A tryptophan on a helix, with a lysine-bearing loop nearby, is the landmark of this site on a NUDIX domain-containing protein. The binder is a nanobody (VHH), and each of its variants is compared with the running best. All structures and binding effects described here are computed, not measured.

Target sequence: MTDDDQDRDPALQFAALCHRRGRKGREVLLVTSSRGRWILPKGWPIDGQHPRQTALQEAWEEAGVKRGKPSKSALGSFESIKRFDDGEEIPCEIKVFEIKVQSMSKVFPEVKKRKRAWVSPKKAAKMIGDPALRDVFSML

Starting nanobody: QLQLVESGGGLVQAGGSLRLSCTASGSIEEMGWFRQGPGKEREFVAVIDLENGETYYVDSVKGRFTISRDNAKNTLYLQMNSLKSEDTAVYYCAAVRVHESQEVYWGKGTRVTVSS

Predicted starting complex, target first:
């Protein structure tokens, strides 16, 4: 066999679908990427750490989720494209964990780098920059 | 404008203790500490919610550092015990004003050096 595509797994990231009940119903949390696109908090796997804990850690670092209850298993897995700074693209699997948010912080690790927004699931589907993730908001 | 003034930095031997202070000039709802070691990016250390007292720490300082407040003096403290050489950094106070957007105000920093 000689095709490198057949020998590689896609890149894998864990994302956090953080939600809470607001005054007008359910809200979900989006943050900006370095390029200004609206995304879910997400990151690479961490050796020795359960994927749900990685999703919760990214929600803290990127969005200021102080306490939340992550789902035990992924809500879903989504095939996307990872684009690197040099323009290279590879397949990327994104496993999304639901996080029921209990408290937020305004001072959090990436506060200087990120904007964040609480929006309805319907609005989040319109705002999300990765088209592979649009349907995740209907799964709440 | 909100002013944040840090103090309490200095030179201390490994295993020793140091207490940092940050005094704010206005009404604050959250305050925290960040630090920047040589050649490193600024990293989160600890935060306290001034309304309910909830605290969060980065894992590397849990059990060693304690964030606290004196509301009468509008002052935040960071008690640092069992100091290690990797705690060497400039420590910055960060704060969010009451009823404000997401704007975070920063102090100028206070240097902590932990010697072996």
């Amino acid at each position: 066999m000689t095709d490198d595509d057949q020998d590689r797994d896609p890149a894998l990231q864990f994302a956090a679908l953080c939600h809470r009940r607001g005054r007008k119903g359910r809200e979900v949390l989006l943050v900006t990427s370095s390029r200004g696109r609206w995304i879910l908090p997400k990151g690479w796997p961490i050796d020795g750490q359960h994927p749900r804990q990685t999703a919760l850690q990214e929600a803290w670092e990127e969005a200021g989720v102080k306490r939340g209850k992550p789902s035990k298993s992924a809500l879903g897995s989504f095939e996307s494209i990872k684009r690197f700074d040099d323009g290279e693209e590879i397949p990327c699997e994104i496993k999304v964990f639901e996080i029921k948010v209990q408290s937020m912080s305004k001072v959090f690790p990436e506060v200087k780098k990120r904007k964040r927004a609480w929006v309805s699931p319907k609005k989040a589907a319109k705002m999300i920059g990765d088209p592979a993730l649009r349907d995740v908001f209907s799964m709440l | 404008q909100l002013q944040l003034v840090e103090s309490g930095g200095g030179l201390v031997q490994a295993g020793g203790s140091l207490r940092l202070s940050c005094t704010a000039s206005g009404s604050i709802e959250e305050m925290g500490w960040f630090r920047q070691g040589p050649g490193k990016e600024r990293e989160f250390v600890a935060v306290i919610d001034l309304e309910n007292g909830e605290t969060y720490y980065v894992d590397s300082v849990k059990g060693r550092f304690t964030i606290s407040r004196d509301n009468a003096k509008n002052t935040l403290y960071l008690q640092m015990n069992s100091l290690k050489s990797e705690d060497t950094a400039v420590y910055y106070c960060a704060a969010v004003r009451v009823h404000e957007s997401q704007e975070v105000y920063w102090g100028k920093g206070t240097r902590v050096t932990v010697s072996s």

Numbering is sequential along each chain, with no antibody scheme applied. The tryptophan is target W60, and in the starting model binder F44, V47 and Y56 rest against it. The target loop from S105 to P109 meets binder E29, E30, F34, F44, V47 and V96. Positive charge is plentiful on the target side, including K66, R67, K106, K112, K113 and R116.

The first variant, Y56E, scores about level with the starting design. The tyrosine lies against target W60 and K66 and hydrogen-bonds to the K66 backbone, whereas the glutamate keeps only the W60 contact. A negative charge near a basic patch may offset the losses. The starting design remains the running best.

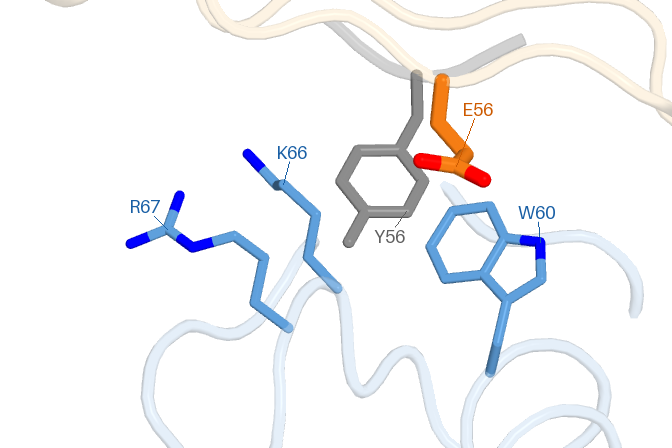
Y56E beside target W60, K66 and R67, with the old side chain in gray, the new one in orange and target residues in blue. The close-ups each come from a single predicted structure, whose polar contacts are dashed; the text counts only contacts that most of the models share.

Combining A94W with V96T gives a far poorer predicted binder. Beforehand, binder A94 just grazes target V107 and binder V96 leans on target K106. The variant cannot be placed reliably on the target, so its contacts are unknown. Tryptophan may be too bulky here, but the effects of the two substitutions cannot be separated, and neither is kept.

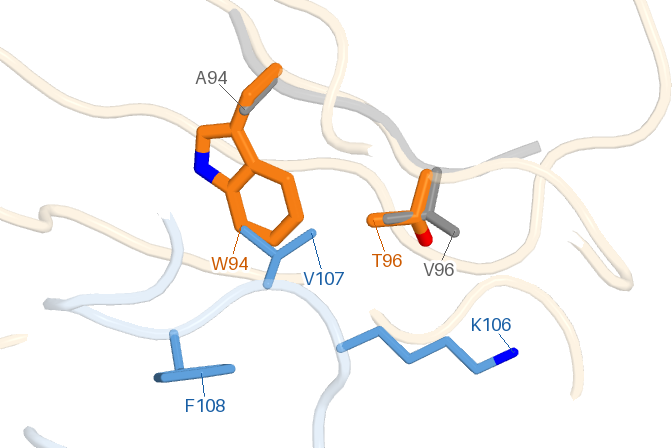
A94W and V96T, overlaid on the earlier design's pose, near target K106, V107 and F108.

Y56E paired with E100G leaves the prediction essentially unchanged. Binder E56 again touches W60 while giving up the contacts with target K66. Position 100 only brushes target K106 as either glutamate or glycine, which suggests that its side chain contributes little. The pair is set aside.

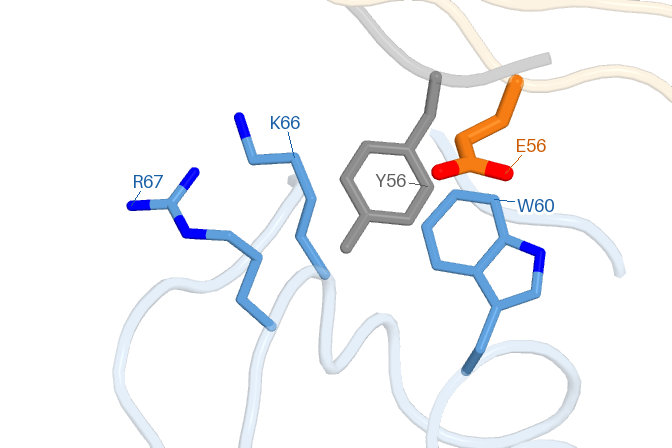
Y56E with target W60, K66 and R67.

With Y56R, the modelled interface improves. Arginine preserves the contact with target W60 and the hydrogen bond to the K66 backbone, although it no longer packs against K66. No added contact accounts for the gain. Arginine's flat, positively charged end can interact favorably with an aromatic ring, which is one possible reason. Y56R enters the running best.

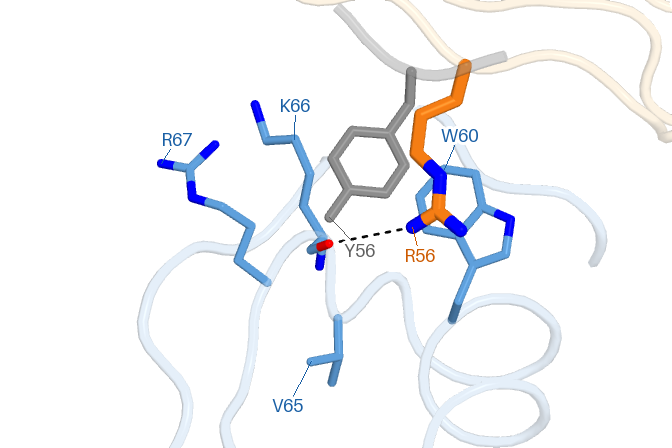
Y56R among target W60, V65, K66 and R67.

V96A, made on that background, is a better predicted binder and is also carried forward. Alanine touches target K106 just as valine does, but the backbones of binder R97 and H99 now hydrogen-bond to that lysine. Packing is lost between binder E30 and K106, and between binder F34 and target V111. The smaller side chain plausibly lets the lysine settle against the nanobody's third binding loop, showing how a substitution can act through its neighbors.

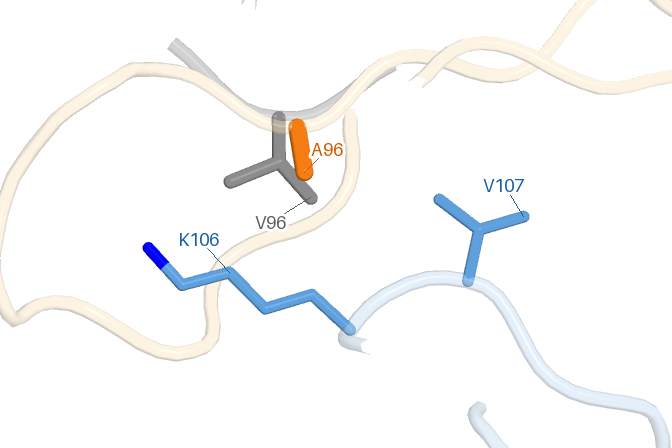
V96A next to target K106 and V107.

G32V scores below the running best and is dropped. Glycine has no consistent target contact, while valine reaches target V107. Binder V104 also gains contact with V107, and binder D49 forms a salt bridge with target R67. In exchange, binder V47, E54 and W106 lose their respective contacts with target V107, R67 and V111. Filling an apparent gap seems to displace interactions already in place.

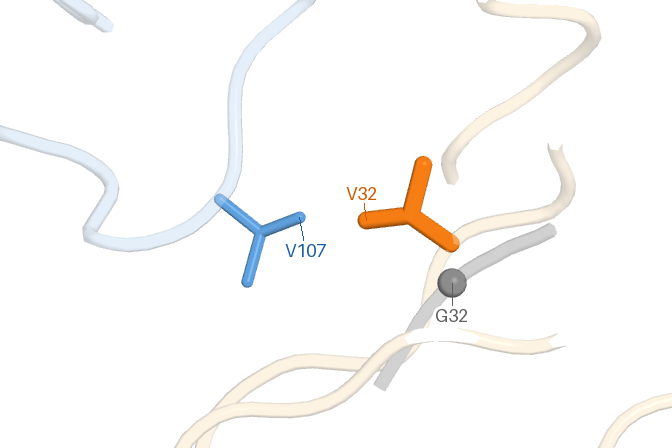
G32V facing target V107.

The variant carrying E54W and Q102E scores above the running best. At position 54, salt bridges with target K66 and R67 give way to a broad ring lying against target W60 and K66. At position 102, simple contact with target R116 becomes a salt bridge. Binder R56 meanwhile loses its hydrogen bond to the K66 backbone. Either the aromatic packing or the new charge pair could be responsible, and this comparison alone cannot say which. Both substitutions join Y56R and V96A.

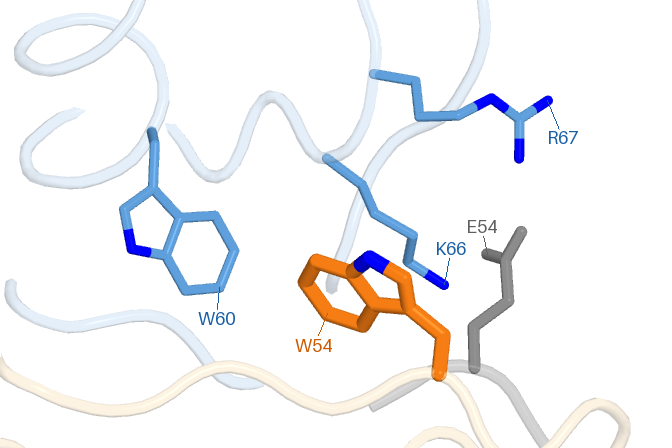
E54W alongside target W60, K66 and R67.

E100Y makes no appreciable difference to the prediction and is not adopted. Binder E100 hydrogen-bonds to target K106 through its backbone, while the tyrosine has no persistent target contact. That bond appears dispensable, perhaps because other backbone groups in the same binder loop also engage the lysine.

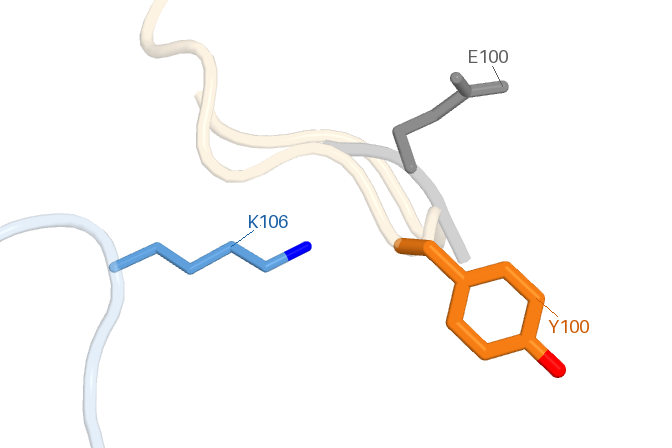
E100Y near target K106.

When E30W and G32Y are introduced together, the modelled interface deteriorates sharply, and both are rejected. Binder E30 forms a salt bridge with target K66, touches and hydrogen-bonds to S105, and bonds to the backbone of K106 and V107. No dependable binding arrangement emerges for the variant. Tryptophan cannot reproduce a carboxylate's interactions, and tyrosine adds bulk where even valine is unfavorable, so either or both could be to blame.

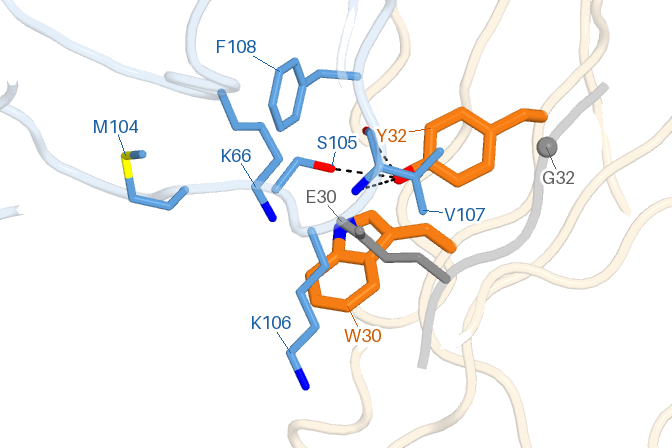
E30W and G32Y with target K66 and the stretch from M104 to F108.

R56N with E102R yields a poorer predicted binder, leaving the running best as it is. Asparagine stays against target W60 and adds a hydrogen bond to it, and binder F34 picks up target V111. Arginine at 102, however, loses the salt bridge with target R116 and finds no stable partner. Repulsion between like charges is a plausible cost, though removing the arginine at 56 may matter too.

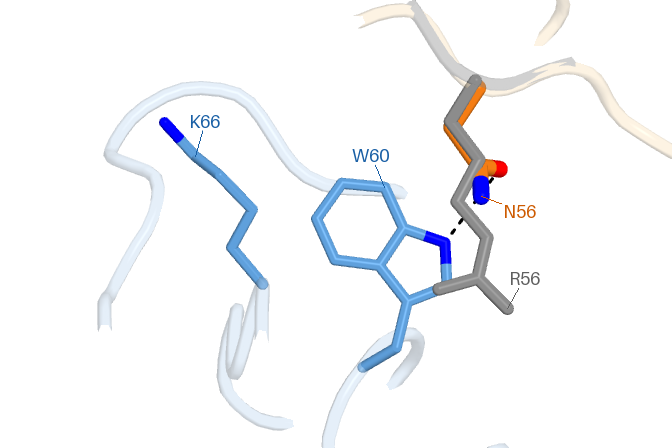
R56N beside target W60 and K66.

V47Q scores below the running best and is discarded. Valine spans target W60 and V107. Glutamine keeps the V107 contact and hydrogen-bonds to target S105 and the V107 backbone, but leaves W60. Binder W54 also shifts from W60 and K66 to target R67, while binder E30 trades its K66 salt bridge for packing against K106 and V107. The added hydrogen bonds apparently do not repay the disruption of the nonpolar cluster around W60.

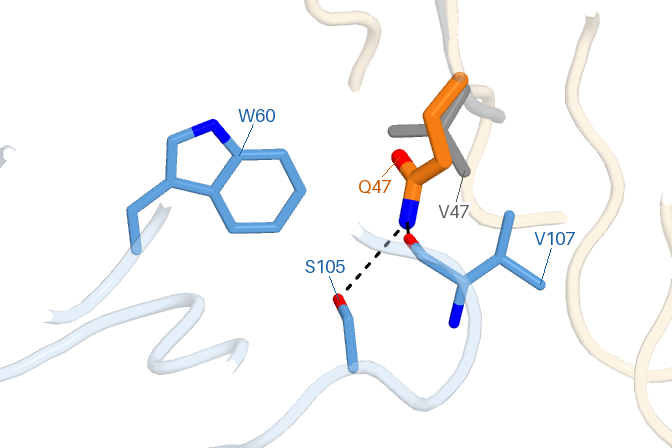
V47Q with target W60, S105 and V107.

The reversion E102Q scores on a par with the running best, which retains its glutamate. A hydrogen bond to target R116 replaces the salt bridge, so a neutral polar partner seems sufficient. Because this variant still carries W54, it also points to E54W as the main source of the earlier paired gain.

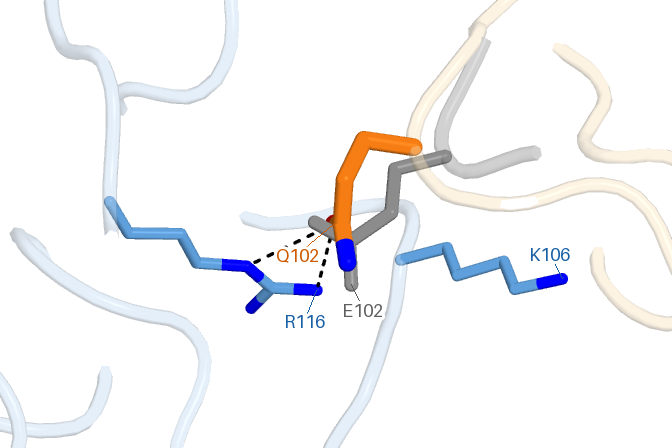
E102Q near target K106 and R116.

R56Y plus S101N is a poorer predicted binder and goes no further. Tyrosine touches target W60 as arginine does, and position 101 keeps its backbone hydrogen bond to target K106. Elsewhere, binder F44 loses W60 while binder F34 gains target V111. The direct contacts do not explain the decline. It agrees with the earlier preference for arginine over tyrosine, although S101N may contribute.

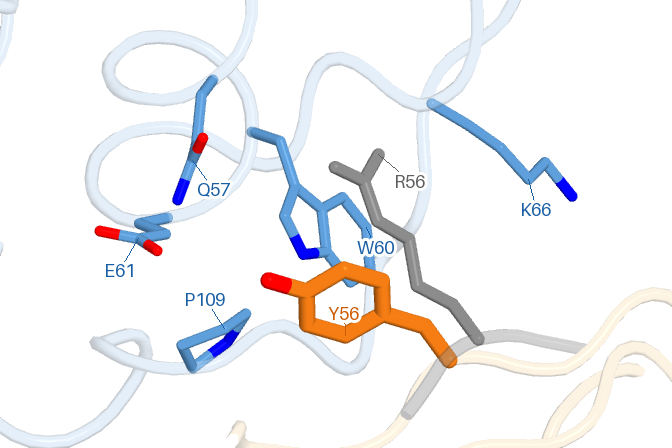
R56Y amid target Q57, W60, E61, K66 and P109.

With W54D and R56W, the modelled interface deteriorates, and neither is retained. Aspartate at 54 exchanges packing against target W60 and K66 for a salt bridge with R67. The new tryptophan at 56 touches both W60 and K66, yet a ring at this position evidently does not make up for the one removed.

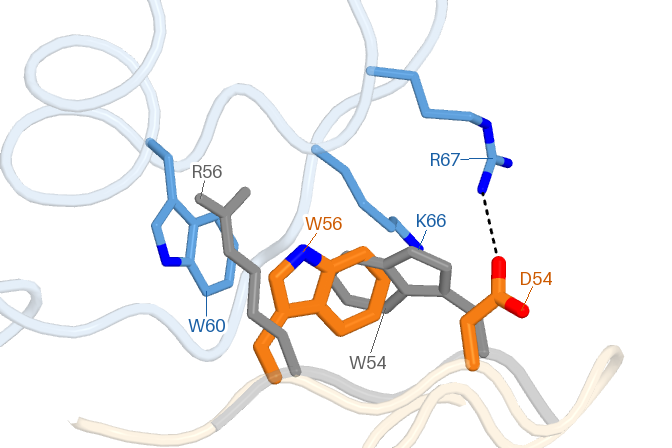
W54D and R56W beside target W60, K66 and R67.

W54D alone also scores below the running best, so the tryptophan stays. The same exchange occurs, with the W60 and K66 contacts lost and a salt bridge to target R67 gained, this time with binder R56 in place. Since the glutamate originally at 54 also forms salt bridges, the likely lesson is that this position gains more from covering the target's tryptophan and lysine than from pairing charges.

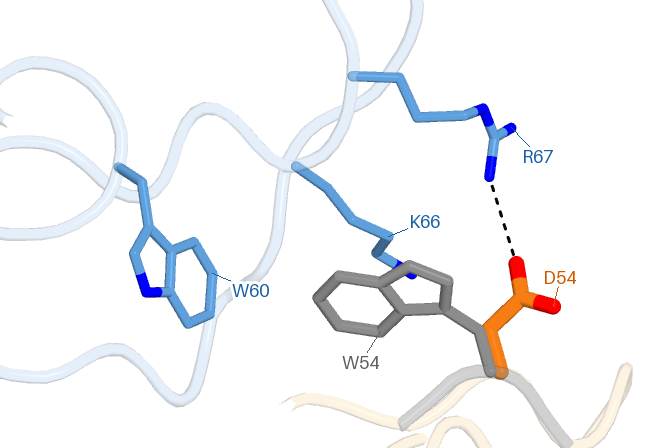
W54D with target W60, K66 and R67.

D49S together with A95V is a comparable predicted binder and is not taken forward. Serine replaces the salt bridge to target K66 with a hydrogen bond, and position 95 makes only glancing contact with target V107 before and after. Both changes appear tolerated, although opposing effects could be cancelling.

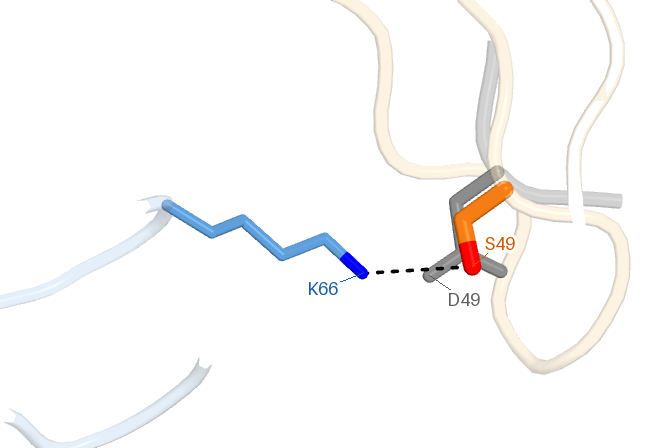
D49S next to target K66.

The combination of R56A and V104Y scores far below the running best. Alanine still touches target W60, though it has much less surface to offer. Binder V104 only skims target K106, V107 and V111, whereas tyrosine presses against V111. Binder F34 moves from target P109 to V111, and binder W106 loses V111. The large ring may crowd its neighbors, but its effect cannot be separated from the loss of arginine.

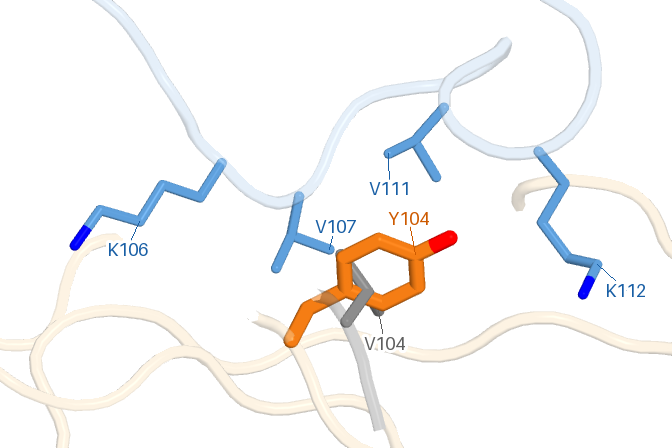
V104Y among target K106, V107, V111 and K112.

The overall best design carries E54W, Y56R, V96A and Q102E. It is a far better predicted binder than the starting nanobody, and its interface is modelled with confidence.

Final nanobody: QLQLVESGGGLVQAGGSLRLSCTASGSIEEMGWFRQGPGKEREFVAVIDLENGWTRYVDSVKGRFTISRDNAKNTLYLQMNSLKSEDTAVYYCAAARVHESEEVYWGKGTRVTVSS

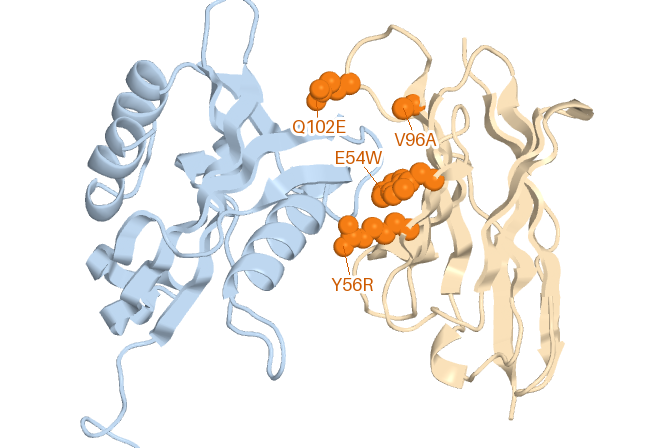
The whole final complex, with the target in pale blue, the binder in pale orange and side chains that differ from the start as orange spheres.

For this target, the predictions favor a binder that surrounds W60 with a large aromatic side chain at 54, arginine at 56 and a compact nonpolar residue at 47, supported by F44. Along the target loop, the best model uses binder E30 for hydrogen bonds, F34 to cover V107 and P109, and E29 to pair with K106, although none of these is varied alone. A small side chain at binder position 96 is preferred, apparently because it lets the neighboring backbone engage K106. Glutamate or glutamine at 102 suits target R116, and binder position 100 is permissive.

The predictions disfavor added bulk at binder position 32, glutamine at 47 and an acid in place of the tryptophan at 54. Large aromatics at 30, 94 or 104 and arginine at 102 also warrant caution, though that evidence comes only from paired substitutions. Despite the site's positive charge, an extra salt bridge or hydrogen bond is not expected to help when it costs packing around target W60.